# An antibody Fv against a lysine-rich helical surface

The site on this DsrE/DsrF/DrsH-like family protein from Bacteroidota mixes exposed leucine and isoleucine side chains with lysines. A lysine is a flexible hydrocarbon stalk with a charged tip, so a binder faces the problem of covering greasy surface without stranding charges away from water. All structures and binding outcomes here come from prediction, and none has been measured.

Target sequence: MKNILAGVILAFSFFSSYSQDTNQKIIIDVTSTNFKVYQSVLLTLKIMTKSHPNTQFDVIAYGEAVPMMMKNQSVVANKILKYKNNSNVTFTACEVSMSLFNIKREQLLDGVLTVENAIDDIVKKQEKGWGYIKSGG

Starting Fv: VH: QVQLVQSGAEVKKPGASVKVSCKASGYTFTDYVIHWVRQAPGQGLEWVGWIVPGEGVPFYAQKFRGRVTMTRDTSISTAYMELSRLRSDDTAVYYCARDDSSSRDLYLDYWGRGTLVTVSS VL: QAVLTQPPSVSGAPGQRVTISCTGSSSNIGGGDSVHWYQQLPGTAPKLLIYGDNMRPSGVPDRFSGSKSGTSASLAITGLQAEDEADYYCQSWDRGLPQVVFGGGTQLTVL

In silico complex, binder last:
């Protein structure tokens, strides 16, 4: 049965491929003002993208952590920019936080995404099965 | 100046364990991953694993899983590698080396001088 | 059996150009993982020579250069000097193992 039934042979193909390539999706929640936390996040990304090459990571900065994502303020700007063409890593800033601190989109590093409300986005992603890591500090 | 200072040479019997130390200085220890690489006499380089010093999380080459343990003590900026159930073919120089955290790539910008471990009956 | 294949030895006369190849597979170099090179002088620890395929750390002369194409990388040494006599290792990341992988090493002799 070459094409099967979609359900059966596609399931075997998808199971084999999907099982081997089961993609974990992880949120990294950043609210700290401590620049060492930002460095630790980038070290974690470096190591985990190597040890877990099929995992998606979304680094979400909100509250007073939005400067992590800004062109002229981020101590990790050069490291963030090196992920610009990596489809498994995203950096996201919170629009509510940006409005509160009068931060404009053009002040963000190239490739940084925004979401309206970081807390709401985190909850929605967890409902979709994303894992959650709070960066401490 | 970045330095990785390793413990002295060891002579062990088959079946024993060895614990090699690597003291880092000249940089913030918890900002850089430490790798362990060994080299048997007259042979090439063989990767053993890494440890992330901030969280103490190791990752081992498949060949060494079950026999190697990597740890660290951040209060003295020191990484450790322990290899158990030693065999004569574990005779090698064991290097610690620093991963350059400024890059997304895994490459080793500073190396210790190595620790010779000799396993003989 | 190293995951990355290098010739066991190469030789050249002073002033000549030599190249050292490093051949991998689709799970490492061919999948886009960078290649790094180390020089090991007799009786010493390895030293980073080239990183990110073609970048030189501070203090490495520009007569050392690296390149990558397909599943292979190459280290070129021009203006060969006696002090270049050493063992050379390539290194990459293998996504399938997964782990750091080294080439078997190449002994360079300056005649």
């Amino acid at each position: 049965m070459k094409n099967i039934l979609a359900g059966v042979i596609l399931a075997f193909s998808f199971f084999s491929s999907y099982s081997q390539d089961t993609n974990q999706k992880i949120i990294i929640d950043v609210t700290s003002t401590n620049f060492k936390v930002y460095q630790s996040v980038l070290l974690t990304l470096k190591i985990m993208t190597k040890s877990h090459p099929n995992t998606q990571f979304d680094v979400i900065a909100y509250g007073e952590a939005v400067p992590m994502m800004m062109k002229n303020q981020s101590v990790v700007a050069n490291k963030i920019l090196k992920y610009k063409n990596n489809s498994n890593v995203t950096f996201t800033a919170c629009e509510v936080s940006m409005s509160l601190f009068n931060i404009k989109r053009e002040q963000l590093l190239d490739g940084v995404l925004t979401v309206e409300n970081a807390i709401d986005d985190i909850v929605k992603k967890q409902e979709k099965g994303w894992g959650y890591i709070k960066s401490g500090g | 100046q970045v330095q990785l200072v390793q413990s002295g040479a060891e002579v062990k019997k088959p079946g024993a364990s060895v614990k090699v130390s690597c003291k880092a200085s000249g940089y913030t220890f918890t900002d850089y991953v430490i790798h362990w690489v060994r080299q048997a006499p007259g042979q090439g380089l063989e990767w053993v694993g890494w440890i992330v010093p901030g969280e103490g999380v190791p990752f081992y080459a498949q060949k060494f899983r079950g026999r190697v343990t990597m740890t660290r003590d951040t209060s003295i900026s020191t990484a450790y590698m322990e290899l158990s159930r030693l065999r004569s073919d574990d005779t090698a120089v064991y290097y610690c080396a620093r991963d350059d955290s400024s890059s997304r790539d895994l490459y080793l910008d500073y190396w210790g001088r190595g620790t010779l471990v000799t396993v003989s009956s | 059996q190293a995951v990355l294949t290098q010739p066991p030895s190469v030789s050249g006369a002073p002033g000549q150009r030599v190249t050292i190849s490093c051949t991998g597979s689709s799970s490492n170099i061919g999948g886009g993982d960078s290649v790094h090179w180390y020089q090991q002088l007799p009786g010493t620890a390895p030293k980073l020579l080239i990183y990110g395929d073609n970048m030189r750390p501070s203090g490495v002369p520009d007569r050392f250069s690296g390149s990558k194409s397909g599943t292979s990388a190459s280290l070129a040494i021009t203006g060969l000097q006696a002090e270049d006599e050493a063992d050379y290792y390539c290194q990459s990341w293998d996504r399938g193992l997964p782990q750091v992988v080294f080439g078997g090493g190449t002994q360079l002799t300056v005649l």

Numbering is sequential along each chain and follows no antibody scheme. Each round mutates the running best and is compared with it.

At the start, heavy-chain Asp99 forms a salt bridge with target Lys46, which also hydrogen-bonds to the CDR-H3 backbone. Light-chain Asp33 and Trp93 meet target Lys50, while heavy-chain Val33, Trp50 and Val52 cover the patch formed by target Leu43 and Ile47.

## The CDR-L3 edge

Round 1 makes light-chain Pro98→Lys, which is predicted to improve binding and is carried forward. The proline only grazes target Lys50 and Ser51, and the lysine lies just as loosely against Ser51 and Pro53. Elsewhere, heavy-chain Glu55 gains a hydrogen bond to target Ser40, and the backbone of heavy-chain Ser101 loses one to target Lys79. Removing proline may let the loop settle differently, but the local contacts do not explain the gain.

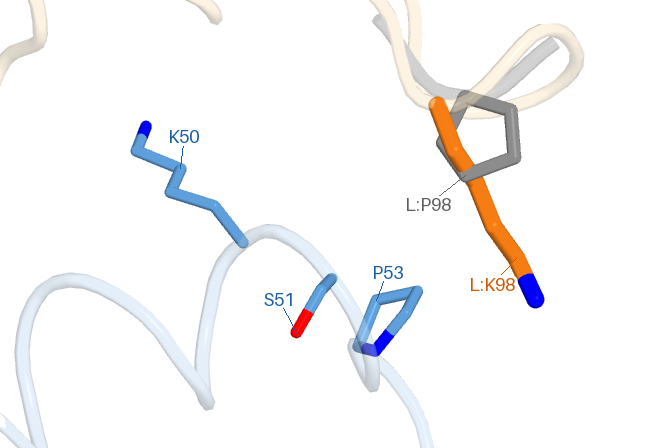
Light-chain Pro98→Lys beside target Lys50, Ser51 and Pro53, with the old side chain gray, the new one orange and target residues blue. Here and below, any dashes link polar atoms that lie close in one sampled model; the text counts only contacts that most of the models share.

## CDR-H1 and the hydrophobic patch

Round 2 pairs heavy-chain Val33→Leu with heavy-chain Asp100→Asn, and the modelled interaction gets weaker. Leucine covers target Leu43 and Ile47 as valine does, and asparagine keeps the backbone hydrogen bond to target Lys46. Heavy-chain Asp31 and Leu106 even gain packing against target Gln39 and Lys46, respectively. Losing a negative charge near so many lysines is a plausible cost, though the pair cannot be separated here.

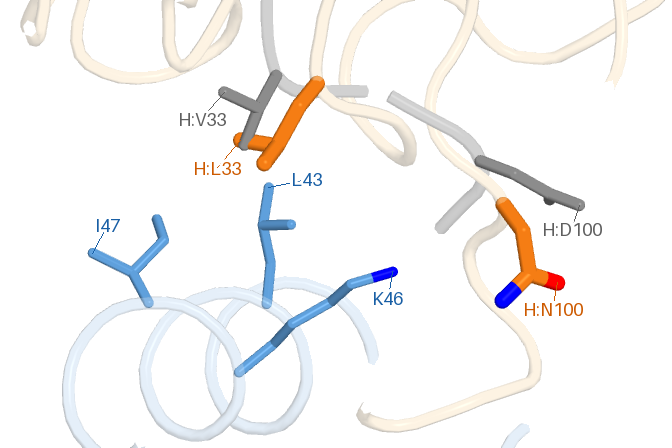
Heavy-chain Val33→Leu and Asp100→Asn with target Leu43, Lys46 and Ile47.

Round 3 combines heavy-chain Val33→Leu with light-chain Met55→Glu. This variant is predicted to bind better and becomes the running best. Leucine again lies against target Leu43 and Ile47, while neither residue at light-chain position 55 holds a lasting contact. Heavy-chain Asp31 now meets target Gln39, heavy-chain Ser101 hydrogen-bonds to target Lys79, and heavy-chain Asp105 forms a salt bridge with target Lys50. Heavy-chain Val52 and Phe59 leave target Ile47 and Ser51. Adding negative charge here and removing it in round 2 give opposite outcomes, which suggests an electrostatic effect without proving one.

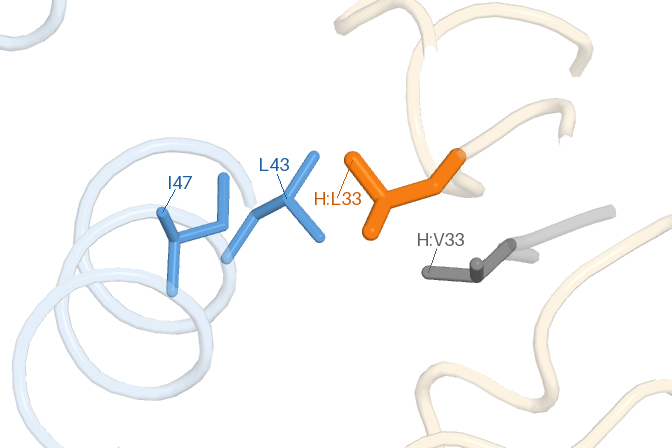
Heavy-chain Val33→Leu with target Leu43 and Ile47.

In round 4, heavy-chain Asp31→Leu and Asp99→Glu are together predicted to destabilize the complex severely. The original aspartates contact target Gln39 and Lys46, respectively, but the variant cannot be placed reliably on the target. Glutamate's extra carbon may spoil the salt-bridge geometry, although either mutation could be responsible.

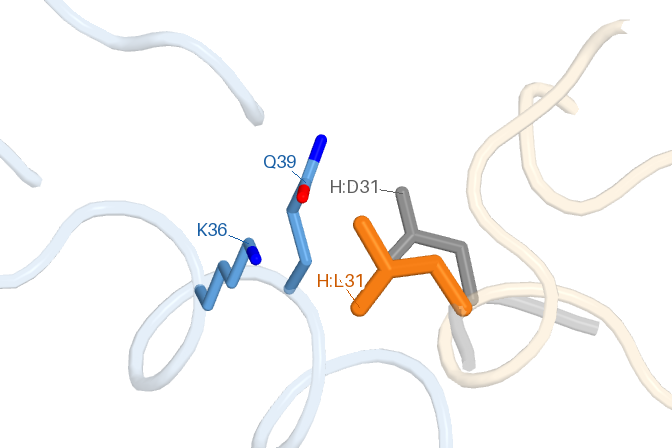
Heavy-chain Asp31→Leu with target Lys36 and Gln39.

## Around the hydrophobic patch

Round 5 tries heavy-chain Glu55→Val in CDR-H2, which is predicted to impair binding. The glutamate has no stable partner in the running best, whereas valine touches target Ile9, outside the main site. That contact may be too little to repay the loss of an acidic side chain.

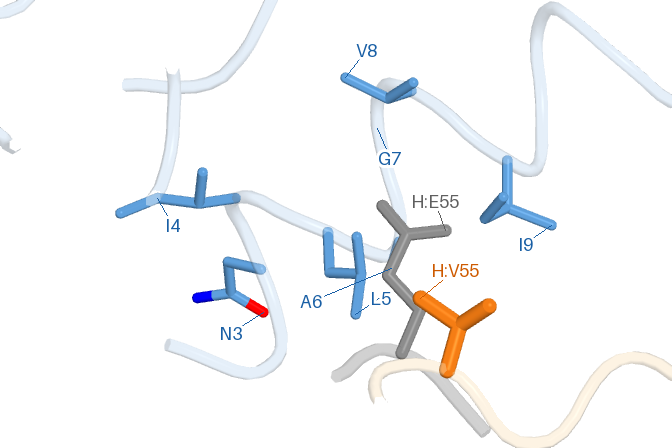
Heavy-chain Glu55→Val with target residues Asn3 through Ile9.

Round 6 introduces heavy-chain Leu33→Ile and Ser102→Val, and the variant is predicted to bind worse. Isoleucine retains the packing against target Leu43 and Ile47. Valine, like serine, only brushes target Lys79 and Lys82, and it also comes near Asn78. Both new residues are β-branched and could constrain their backbones, but the contacts reveal no clear cause.

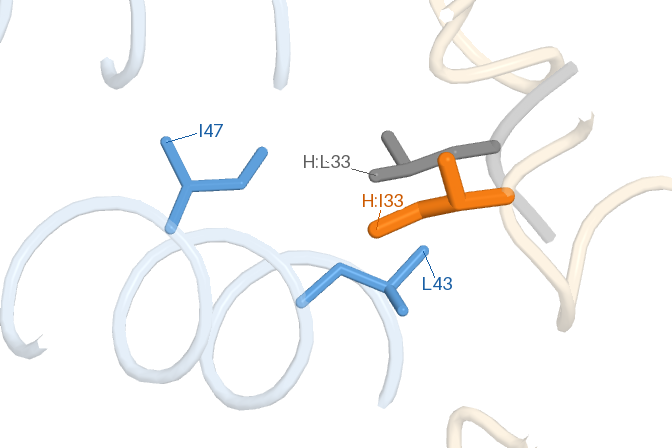
Heavy-chain Leu33→Ile with target Leu43 and Ile47.

## CDR-H3 beside target Lys82 and Tyr83

With heavy-chain Arg104→Gln in round 7, the modelled interaction weakens. Glutamine preserves arginine's packing against target Lys82 and Tyr83 and adds a hydrogen bond to the Lys82 backbone. However, heavy-chain Ser101 and Asp105 lose their polar links to target Lys79 and Lys50, suggesting that arginine helps position the rest of the loop.

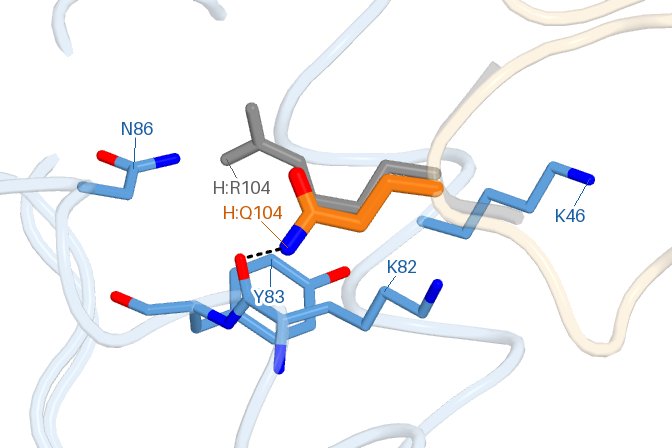
Heavy-chain Arg104→Gln with target Lys46, Lys82, Tyr83 and Asn86.

Round 8 tests heavy-chain Arg104→Phe, which is predicted to impair binding greatly. The ring rests against target Tyr83 but gives up Lys82. The same polar links disappear, as does the contact between heavy-chain Asp31 and target Gln39. A rigid ring seems a poor substitute for a long, flexible side chain with a polar end.

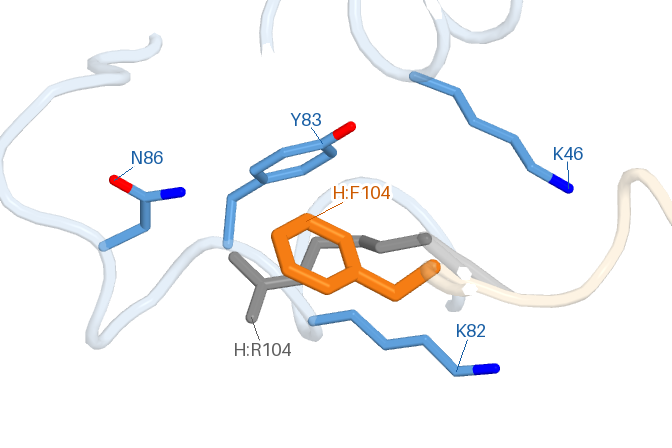
Heavy-chain Arg104→Phe with target Lys46, Lys82, Tyr83 and Asn86.

In round 9, heavy-chain Arg104→Glu is predicted to destabilize the complex. Glutamate lies against target Lys79, Lys82 and Tyr83 and hydrogen-bonds to the tyrosine. The pose shifts, bringing heavy-chain Phe59 onto target Ser51 but breaking the same heavy-chain Asp31, Ser101 and Asp105 contacts as in round 8. Charge complementarity at this position apparently matters less than the loop's arrangement, and arginine stays.

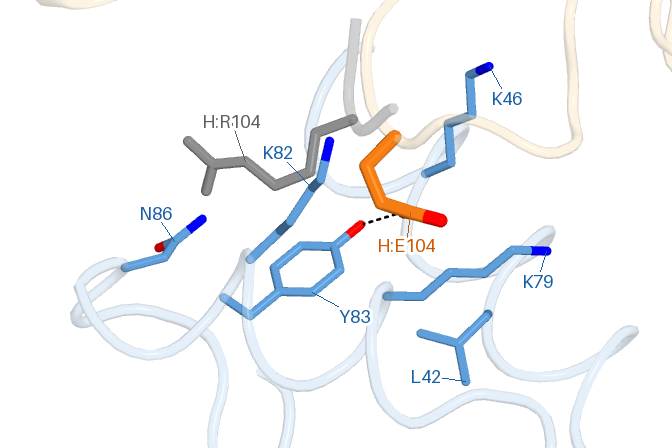
Heavy-chain Arg104→Glu with target residues including Lys79, Lys82 and Tyr83.

## The CDR-H2 rim

Round 10 makes heavy-chain Gly54→Leu, and the design is predicted to bind worse. Glycine has no persistent target contact, while leucine reaches target Lys36. Glycine allows backbone angles that other residues resist, so the new contact may come at the price of loop strain.

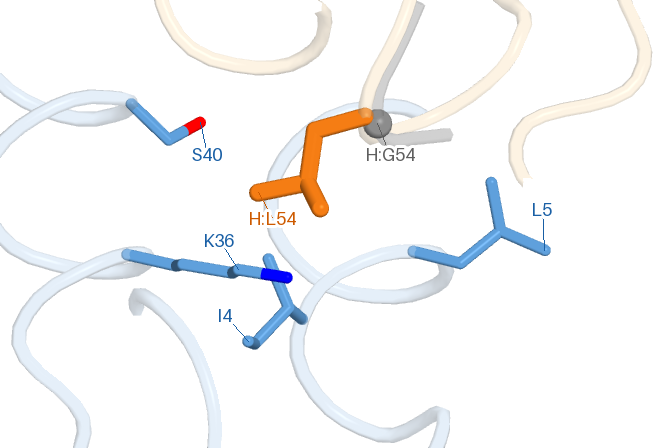
Heavy-chain Gly54→Leu with target Ile4, Leu5, Lys36 and Ser40.

## Around target Lys50

Round 11 joins heavy-chain Arg104→Glu to light-chain Trp93→Ile, and the modelled interaction becomes far weaker. In the running best, the arginine lies against target Lys82 and Tyr83, and the tryptophan both covers target Lys50 and hydrogen-bonds to its backbone. The variant has no dependable pose. Its decline exceeds that of the glutamate alone, suggesting that isoleucine cannot replace the broad indole ring.

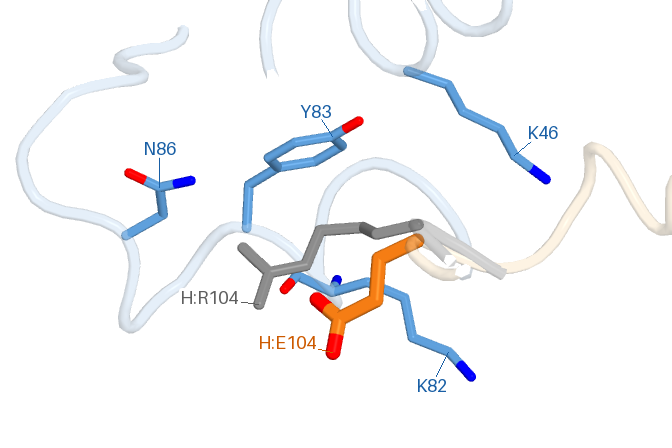
Heavy-chain Arg104→Glu, laid onto the earlier design's pose, with target Lys46, Lys82, Tyr83 and Asn86.

Round 12 tries heavy-chain Leu106→Val, which is predicted to stabilize the complex and is kept. Leucine touches target Lys46 and Lys50, whereas valine touches only Lys50, and the pose shifts. Heavy-chain Asp100 gains a salt bridge with target Lys79, and heavy-chain Ser102 and Val52 settle against target Leu42 and Leu43, respectively. Heavy-chain Asp31 and Leu33 lose their packing. The shorter side chain may allow CDR-H3 to seat more favorably, outweighing the looser CDR-H1.

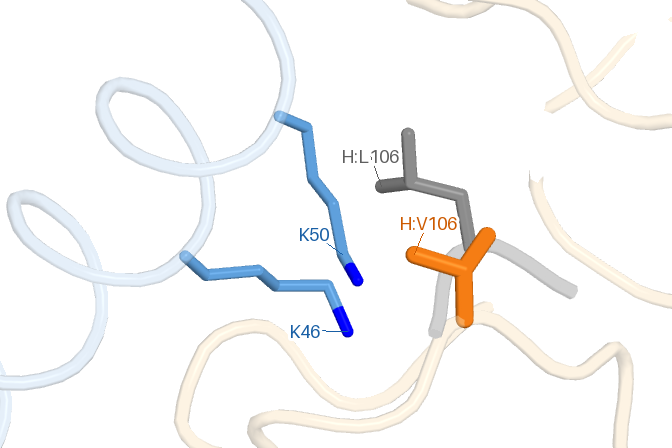
Heavy-chain Leu106→Val with target Lys46 and Lys50.

Round 13 combines heavy-chain Val57→Ala with light-chain Arg95→Phe. The pair is predicted to improve binding, and both mutations are carried forward. Heavy-chain position 57 has no steady partner before or after. The arginine contacts target Pro53, while phenylalanine spans Pro53 and Lys50. Light-chain Trp93 regains its hydrogen bond to the target Lys50 backbone, and heavy-chain Val52 leaves target Leu43. Trading a positive charge for a ring beside a lysine plausibly helps, but neither mutation is tested alone.

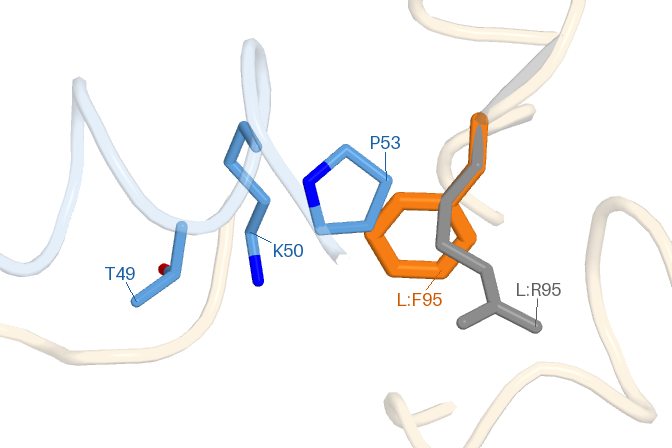
Light-chain Arg95→Phe, with the old binder laid onto the new pose, beside target Thr49, Lys50 and Pro53.

## CDR-H1 beside target Gln39

Round 14 makes heavy-chain Asp31→Pro and Leu33→Val, and the variant is predicted to bind far worse. Beforehand, the aspartate only skims target Gln39, and the leucine lightly touches target Leu43, Lys46 and Ile47. Afterward, no reliable pose emerges. Because the starting design accommodates this valine, distortion by proline is a reasonable suspicion, though unconfirmed.

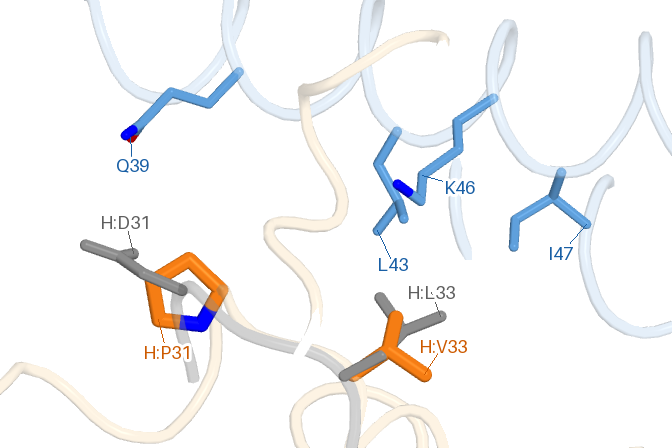
Heavy-chain Asp31→Pro and Leu33→Val, laid onto the earlier design's pose, with target Gln39, Leu43, Lys46 and Ile47.

## The whole interface

The round 13 design is the best overall and is predicted to bind far better than the start. It carries heavy-chain Val33→Leu, Val57→Ala and Leu106→Val, with light-chain Met55→Glu, Arg95→Phe and Pro98→Lys.

Final Fv: VH: QVQLVQSGAEVKKPGASVKVSCKASGYTFTDYLIHWVRQAPGQGLEWVGWIVPGEGAPFYAQKFRGRVTMTRDTSISTAYMELSRLRSDDTAVYYCARDDSSSRDVYLDYWGRGTLVTVSS VL: QAVLTQPPSVSGAPGQRVTISCTGSSSNIGGGDSVHWYQQLPGTAPKLLIYGDNERPSGVPDRFSGSKSGTSASLAITGLQAEDEADYYCQSWDFGLKQVVFGGGTQLTVL

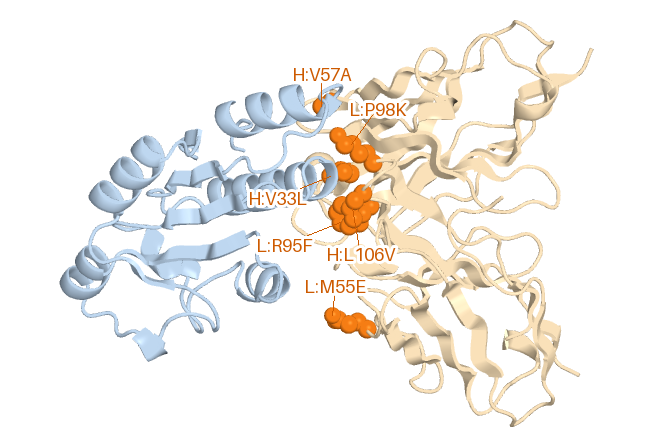
The final complex, with the target pale blue, the binder pale orange and side chains that differ from the start as orange spheres.

The predictions favor well-placed carboxylates for the target's lysines. Heavy-chain Asp99 and Asp100 pair with target Lys46 and Lys79, and light-chain Asp33 and Glu55 with target Lys50 and Lys82, while the CDR-H3 backbone also holds Lys46. Aromatic rings supply the cover: heavy-chain Trp50 on target Ile47, and light-chain Trp93 and Phe95 around target Lys50 and Pro53. At the edge, light-chain Lys98 hydrogen-bonds to the backbone of target Ser51.

Within CDR-H3, the predictions prefer arginine at position 104 despite the target's positive charges, and compact valine at 106. They disfavor larger or greasier residues at heavy-chain positions 54 and 55, and every tested variant that removes an acidic side chain. Changes to heavy-chain Asp31, heavy-chain Asp99 or light-chain Trp93 deserve particular caution, although that evidence comes from paired mutations. A new local contact is expected to help only if the interface as a whole stays well seated.